The starting design is a 65-residue minibinder that rests its second and third helices against the target, a NIF system FeS cluster assembly NifU N-terminal domain-containing protein from Legionellaceae.

Target sequence: MIYNNTVCDYFFSPRHVGIIELNHDLVVVFKNKQKGQGTIEFYMQCGQDRLIQKVCFKTNGNPYLIAGLEWLCRQLKGRALDKVPKIDYQLLIKELDIPVTQYPLALRVVHVFKESLILMNNRLPDEGRHS

Starting design: MKEQLEKIYNKFQKKFGNEEVSKFLKSNMDFFLENLPDDPKEQQKFLKRFEKALEKRFKEIFKEQ

All structures and binding outcomes here are computed, not measured.

From binder helix 2, F31 nestles among target V7, C8, F11, P63 and Y64, while E34 and N35 hydrogen-bond to that tyrosine. From helix 3, F46, R49, F50 and A53 gather around target F12. Binder E20, F24 and I61 meet the target loop at N60. Below, residues belong to the binder unless marked as the target's, and the working design is the best one so far.

## Variant 1

Q: True or false: with F50->R in helix 3, the binder no longer binds as well as the starting design.

A: True; it is predicted to bind far less well. F50 lies against target F12, whereas the arginine variant has no reliable placement. A charged group is probably a poor substitute in this contact between nonpolar rings.

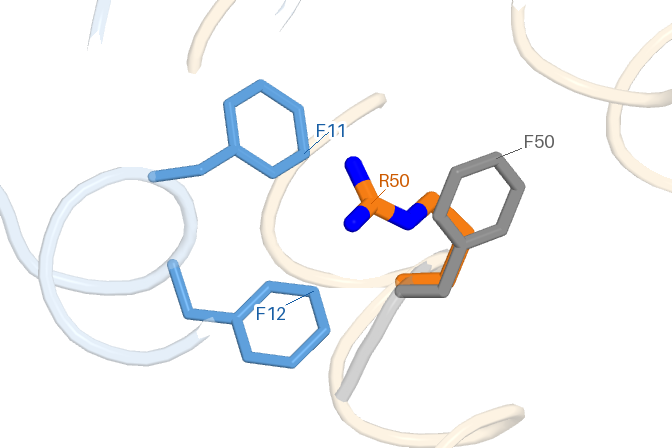
F50->R overlaid on the earlier pose near target F11 and F12, with the old side chain gray, the new one orange and target residues blue. Throughout, dashed lines are the polar contacts of just the one model drawn; the text goes by what most predictions agree on, which may be fewer bonds.

## Variant 2

Q: Is binding worse or better with F50->Y?

A: Worse, by prediction. Tyrosine keeps the ring that meets target F12, yet the binder's position becomes uncertain. Together with the arginine result, this suggests that the site dislikes polarity, even a single hydroxyl.

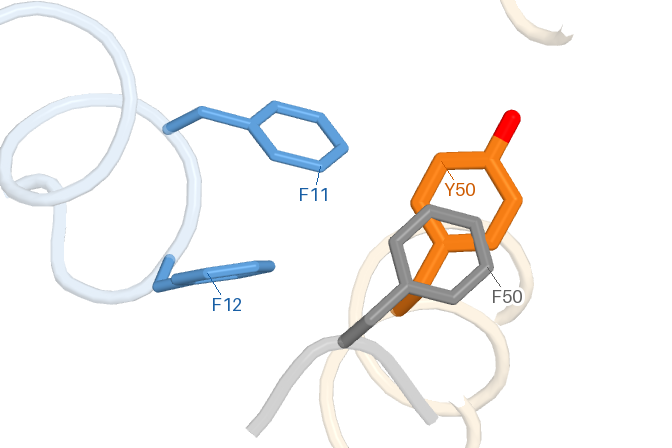
F50->Y beside target F11 and F12.

## Variant 3

Q: If the working design acquires F46->W in helix 3, which direction would binding move?

A: Downward, most likely. F46 fits against target Y3, C8 and F12, and no dependable arrangement emerges with tryptophan. Its double ring may be too bulky for that space.

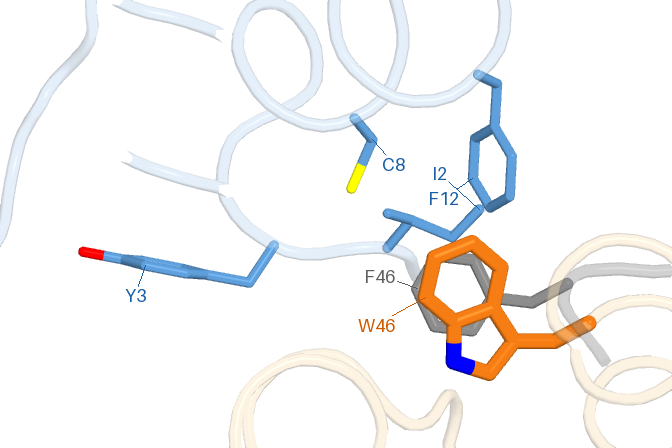
F46->W with target I2, Y3, C8 and F12.

## Variant 4

Q: Would a variant with N28->G, L33->F and E34->Y, all in helix 2, bind better or worse than the working design?

A: Far worse, as modelled, and its placement is unresolved. Beforehand, N28 touches target P63, E34 hydrogen-bonds to target Y64, and L33 has no stable partner. Glycine may loosen the helix and tyrosine may disrupt the hydrogen bond, but the effects cannot be separated.

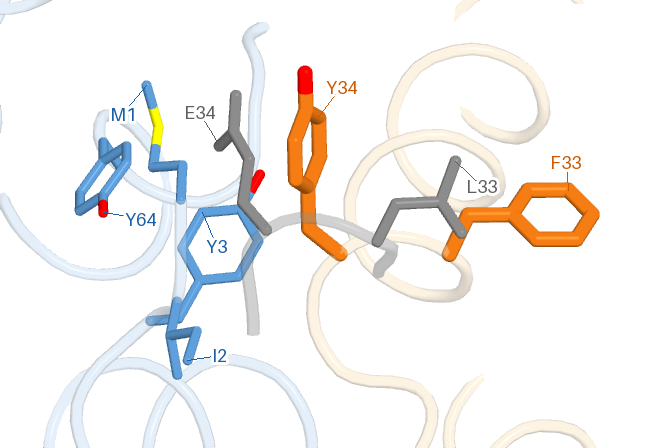
E34->Y and L33->F with target M1, I2, Y3 and Y64.

## Variant 5

Q: What happens to binding with E20->D, K23->I and F32->I in helix 2?

A: It likely goes down. Position 20 still hydrogen-bonds to target N60, now through backbone. K23 grazes target G36, I23 grazes target G36 through G38, and neither side chain at 32 makes lasting contact. S27 gains contact with target N62, and F50 with target F11, so the contacts do not readily explain the decline.

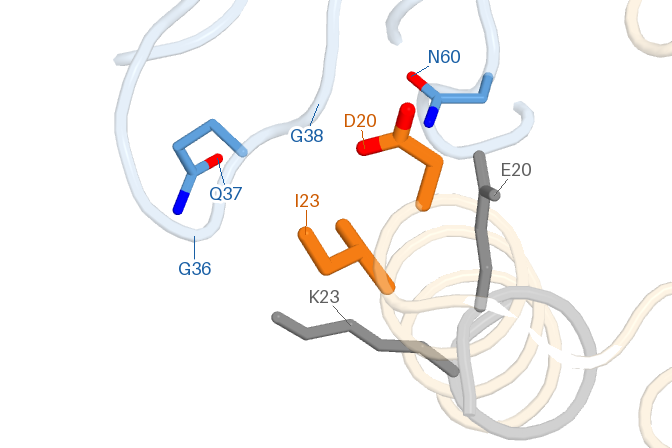
K23->I and E20->D with target G36, Q37, G38 and N60.

## Variant 6

Q: True or false: with E34->D, N35->E and F46->A, the binder no longer binds as well as the working design.

A: True; computed binding is far weaker, with no settled pose. E34 and N35 originally hydrogen-bond to target Y64, and N35 also to the backbone of target N4. Aspartate shortens the reach, glutamate lacks asparagine's hydrogen-bond donor, and alanine removes the ring covering target Y3, C8 and F12. Any of these could contribute.

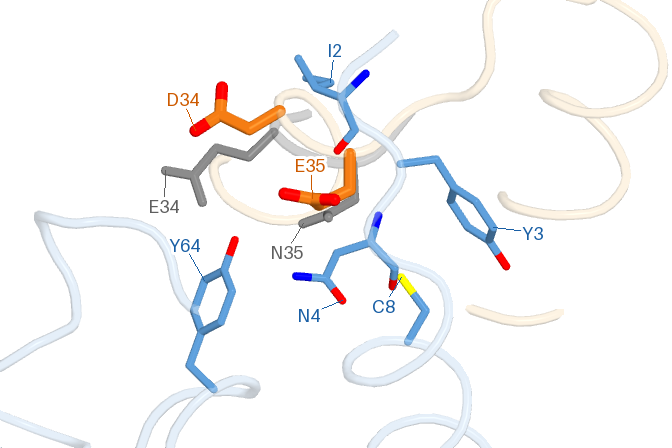
N35->E and E34->D overlaid on the earlier pose near target Y3, N4, C8 and Y64.

## Variant 7

Q: Is binding worse or better with E34->W alone?

A: Far worse, according to the prediction, and the binder cannot be placed with confidence. Tryptophan cannot accept a hydrogen bond from target Y64 as glutamate can, and its bulk may also interfere.

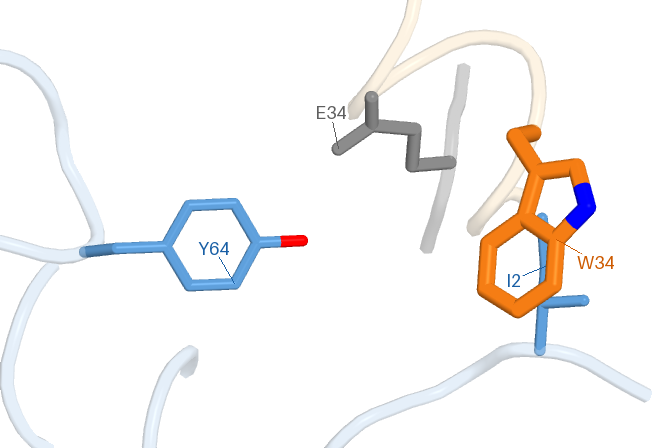
E34->W overlaid on the earlier pose near target I2 and Y64.

## Variant 8

Q: Suppose helix 2 acquires E20->A, K23->F and F24->Y. Which way would binding move?

A: Sharply downward, most likely. E20 and F24 meet target N60, and K23 skims target G36; their replacements have no trustworthy geometry. Losing E20's hydrogen-bonding group or crowding these target loops could be responsible.

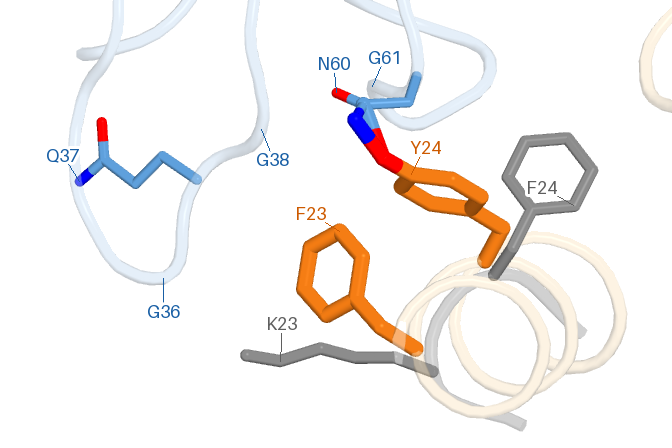
F24->Y and K23->F with target G36, Q37, G38, N60 and G61.

## Variant 9

Q: Would the F31->Q variant bind better or worse than the working design?

A: Far worse in the prediction, which finds no convincing pose. F31 fills the largely nonpolar patch of target V7, C8, F11, P63 and Y64. Flexible, polar glutamine probably cannot replace that broad packing surface.

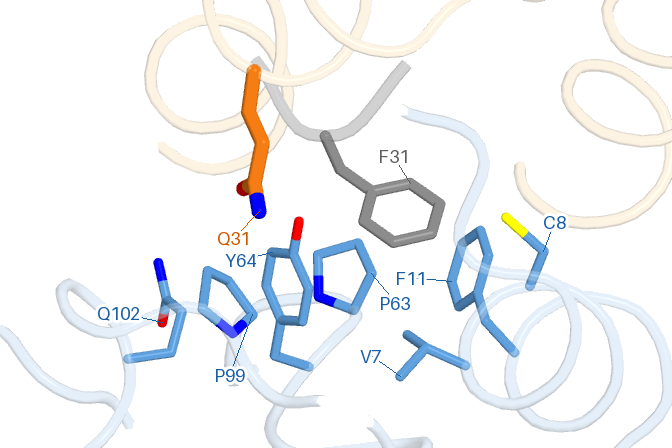
F31->Q overlaid on the earlier pose among target V7, C8, F11, P63 and Y64.

## Variant 10

Q: What happens to binding with L33->F, D38->E and F46->L?

A: It likely falls steeply, and the new contacts are uncertain. L33 has no regular target partner, and loop residue D38 only brushes target M1. Losing the F46 ring against target Y3, C8 and F12 is a plausible cause, though this variant does not isolate it.

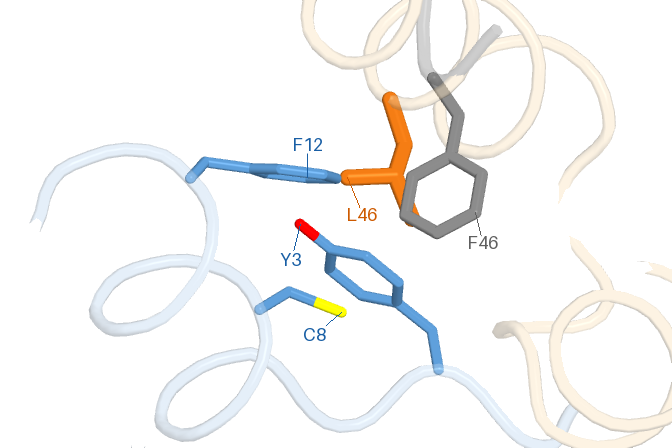
F46->L overlaid on the earlier pose near target Y3, C8 and F12.

## Variant 11

Q: True or false: with N28->S in helix 2, the binder no longer binds as well as the working design.

A: False; it is now predicted to bind better. Serine keeps the contact with target P63, while F24 gains target G61 and I66, and F50 gains target F11. The smaller side chain may let the surrounding rings settle closer. N28->S is carried forward.

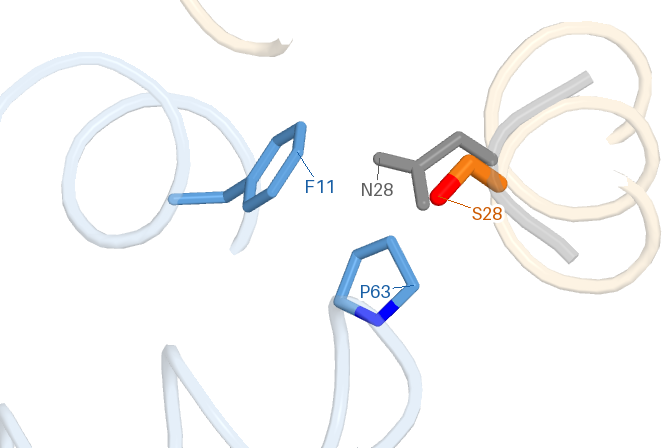
N28->S beside target F11 and P63.

## Variant 12

Q: Is binding worse or better with S28->F?

A: Far worse, as computed. Phenylalanine reaches target F11 as well as P63, but F24 loses target G61 and I66, and R49 loses its salt bridge to target D9. A large ring here seems to wedge the surfaces apart, so S28 stays.

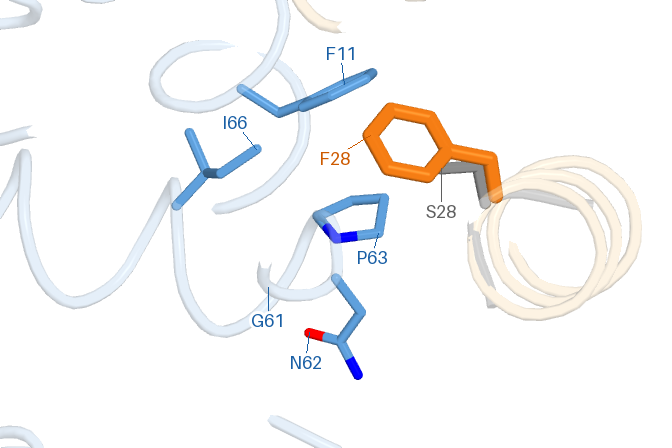
S28->F with target F11, G61, N62, P63 and I66.

## Variant 13

Q: If the working design acquires only D38->E, where would binding move?

A: Probably nowhere. Neither acid holds a steady contact from this loop, and D38 stays. This hints that the other changes account for the drop in variant 10, although the working design differs.

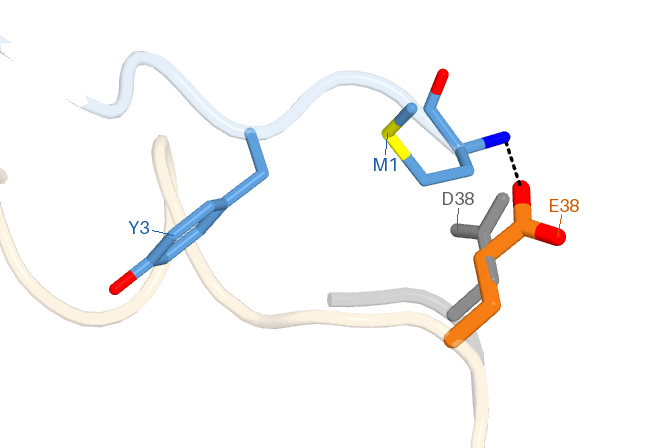
D38->E with target M1 and Y3.

## Variant 14

Q: Would a variant with N18->G, S27->E and E51->D bind better or worse than the working design?

A: Better, by prediction. In helix 2, S27 only skims target N62 and P63, whereas the longer E27 rests against target N62. K23 also gains a hydrogen bond to the backbone of target G36. Position 18, in a loop, and position 51, in helix 3, make no lasting contact before or after. A closer polar fit along the target loops may explain the gain, but no single change can claim it. All three are carried forward.

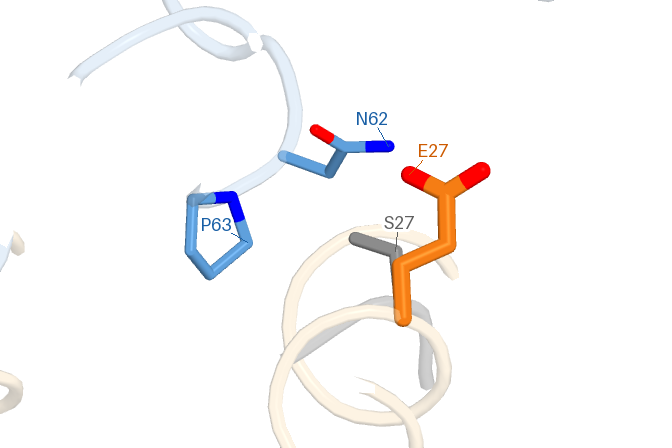
S27->E beside target N62 and P63.

## Variant 15

Q: What happens to binding with S28->M, F31->M and I61->H?

A: It likely drops a long way, leaving no clear pose. Methionine at 28 adds bulk beside target P63, methionine at 31 removes the central ring, and histidine alters the helix 3 contact with target T59 and N60. The first two echo earlier losses, but each one's share is unknown.

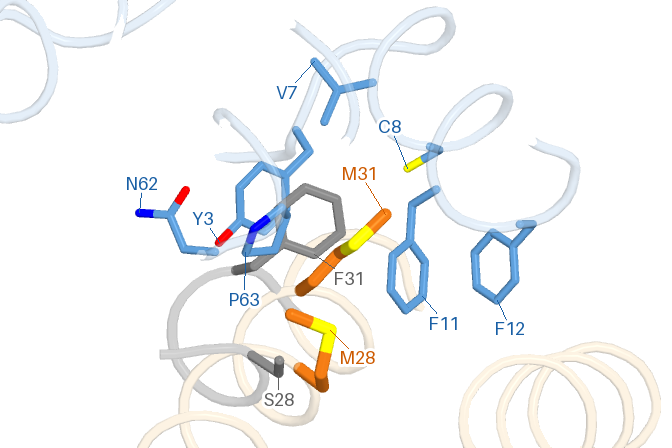
F31->M and S28->M with target V7, C8, F11, N62 and P63.

## Variant 16

Q: True or false: with V21->A in helix 2, the binder no longer binds as well as the working design.

A: False; modelled binding improves. Neither side chain steadily touches the target, and neighbouring E20 loses its hydrogen bond to target N60, so the contacts do not explain the gain. V21->A joins the working design.

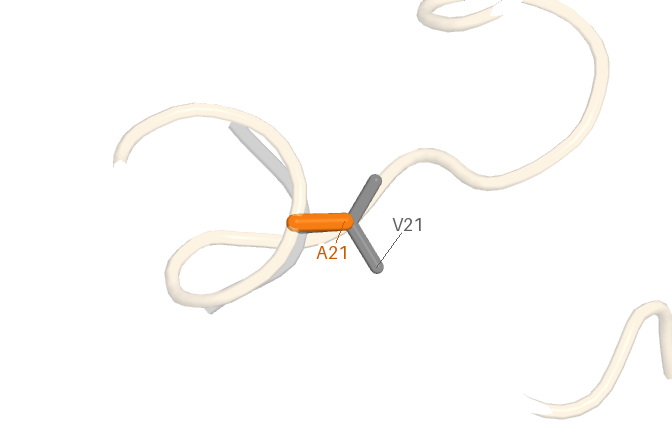
V21->A, with no target residue close enough to draw.

## Variant 17

Q: Is binding worse or better with K59->E in helix 3?

A: Neither; it is predicted to stay about the same. Position 59 has no stable target partner with either charge. I61 loses contact with target T59, and F62 with target N60, at no evident cost. K59 is retained.

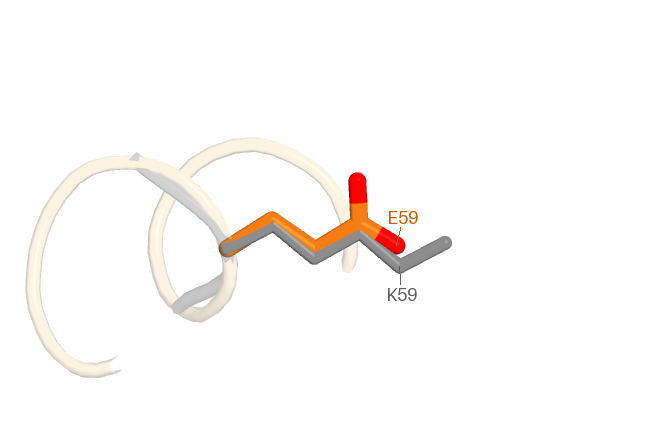
K59->E, with no target residue near enough to show.

## Variant 18

Q: Were the working design to acquire P37->Q, R49->H and R57->K, which direction would binding move?

A: Far downward, most likely, with the binder's placement in doubt. Loop residue P37 merely grazes target Y3. R49 pairs with target D9 and lies on target F12, while R57 hydrogen-bonds to the backbone of target F11 and leans on target F11 and P14. Shorter side chains may miss these partners, and removing proline may loosen the loop; the causes remain entangled.

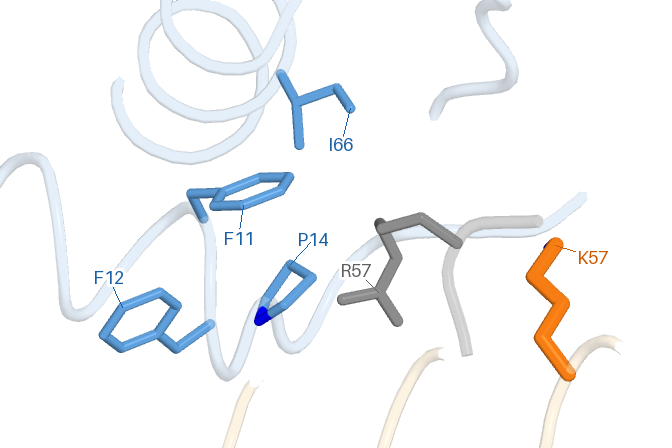
R57->K overlaid on the earlier pose near target F11, F12, P14 and I66.

## Variant 19

Q: Would a variant with E34->D, L54->E and F62->L bind better or worse than the working design?

A: Far worse, as predicted, and without a reliable pose. Beforehand, E34 bonds to target Y64, L54 in helix 3 lightly touches target F11, and loop residue F62 rests on target N60. A shorter acid, a new charge near a nonpolar surface or a lost ring could each matter.

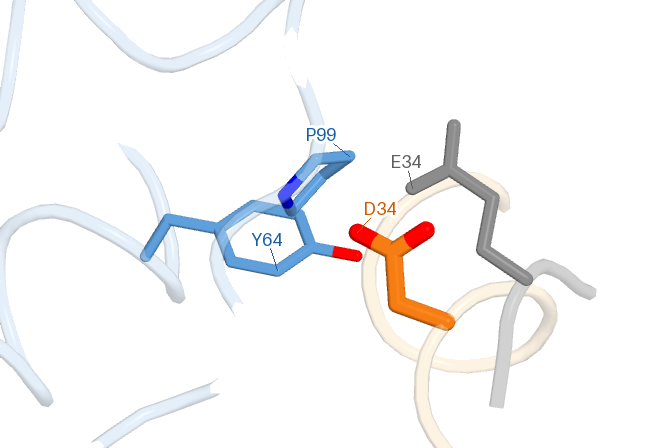
E34->D overlaid on the earlier pose near target Y64 and P99.

## What this target wants

The best design overall carries N18->G, V21->A, S27->E, N28->S and E51->D. It is predicted to bind far better than the start, with a confidently modelled interface.

Final design: MKEQLEKIYNKFQKKFGGEEASKFLKESMDFFLENLPDDPKEQQKFLKRFDKALEKRFKEIFKEQ

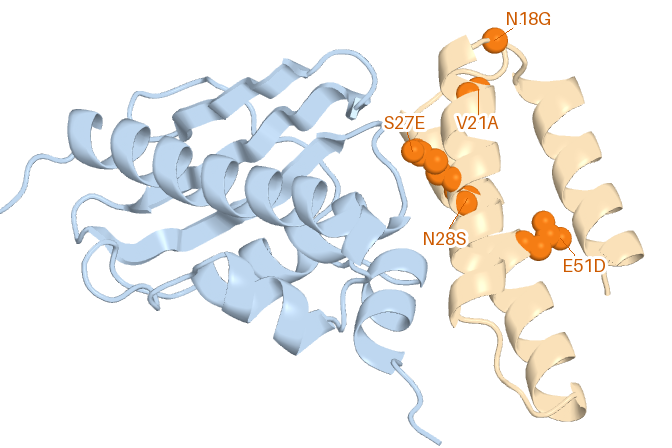
The final complex, with the target pale blue, the binder pale orange and side chains that differ from the start as orange spheres.

The predictions favor a phenylalanine core: F31 against target V7, C8, F11, P63 and Y64, F46 against target C8 and F12, and F50 against target F11 and F12. Polar contacts surround it, with E34 and N35 bonding to target Y64, R49 to target D9, and R57 to the backbone of target F11. Of those four, only E34 is tested alone.

Beside target P63, the predictions favor a small serine at 28, which appears to let F24 reach target G61 and I66. E27 against target N62, accompanied by K23's bond to target G36, is favored as part of a group with G18 and D51. Alanine at 21 also helps, for reasons the contacts leave open.

The predictions argue against polar side chains at 31 and 50 and bulky rings at 28 and 34, and against enlarging F46 to tryptophan. Extra contact is not enough in itself: the favored side chains leave the aromatic core and its polar neighbours in place.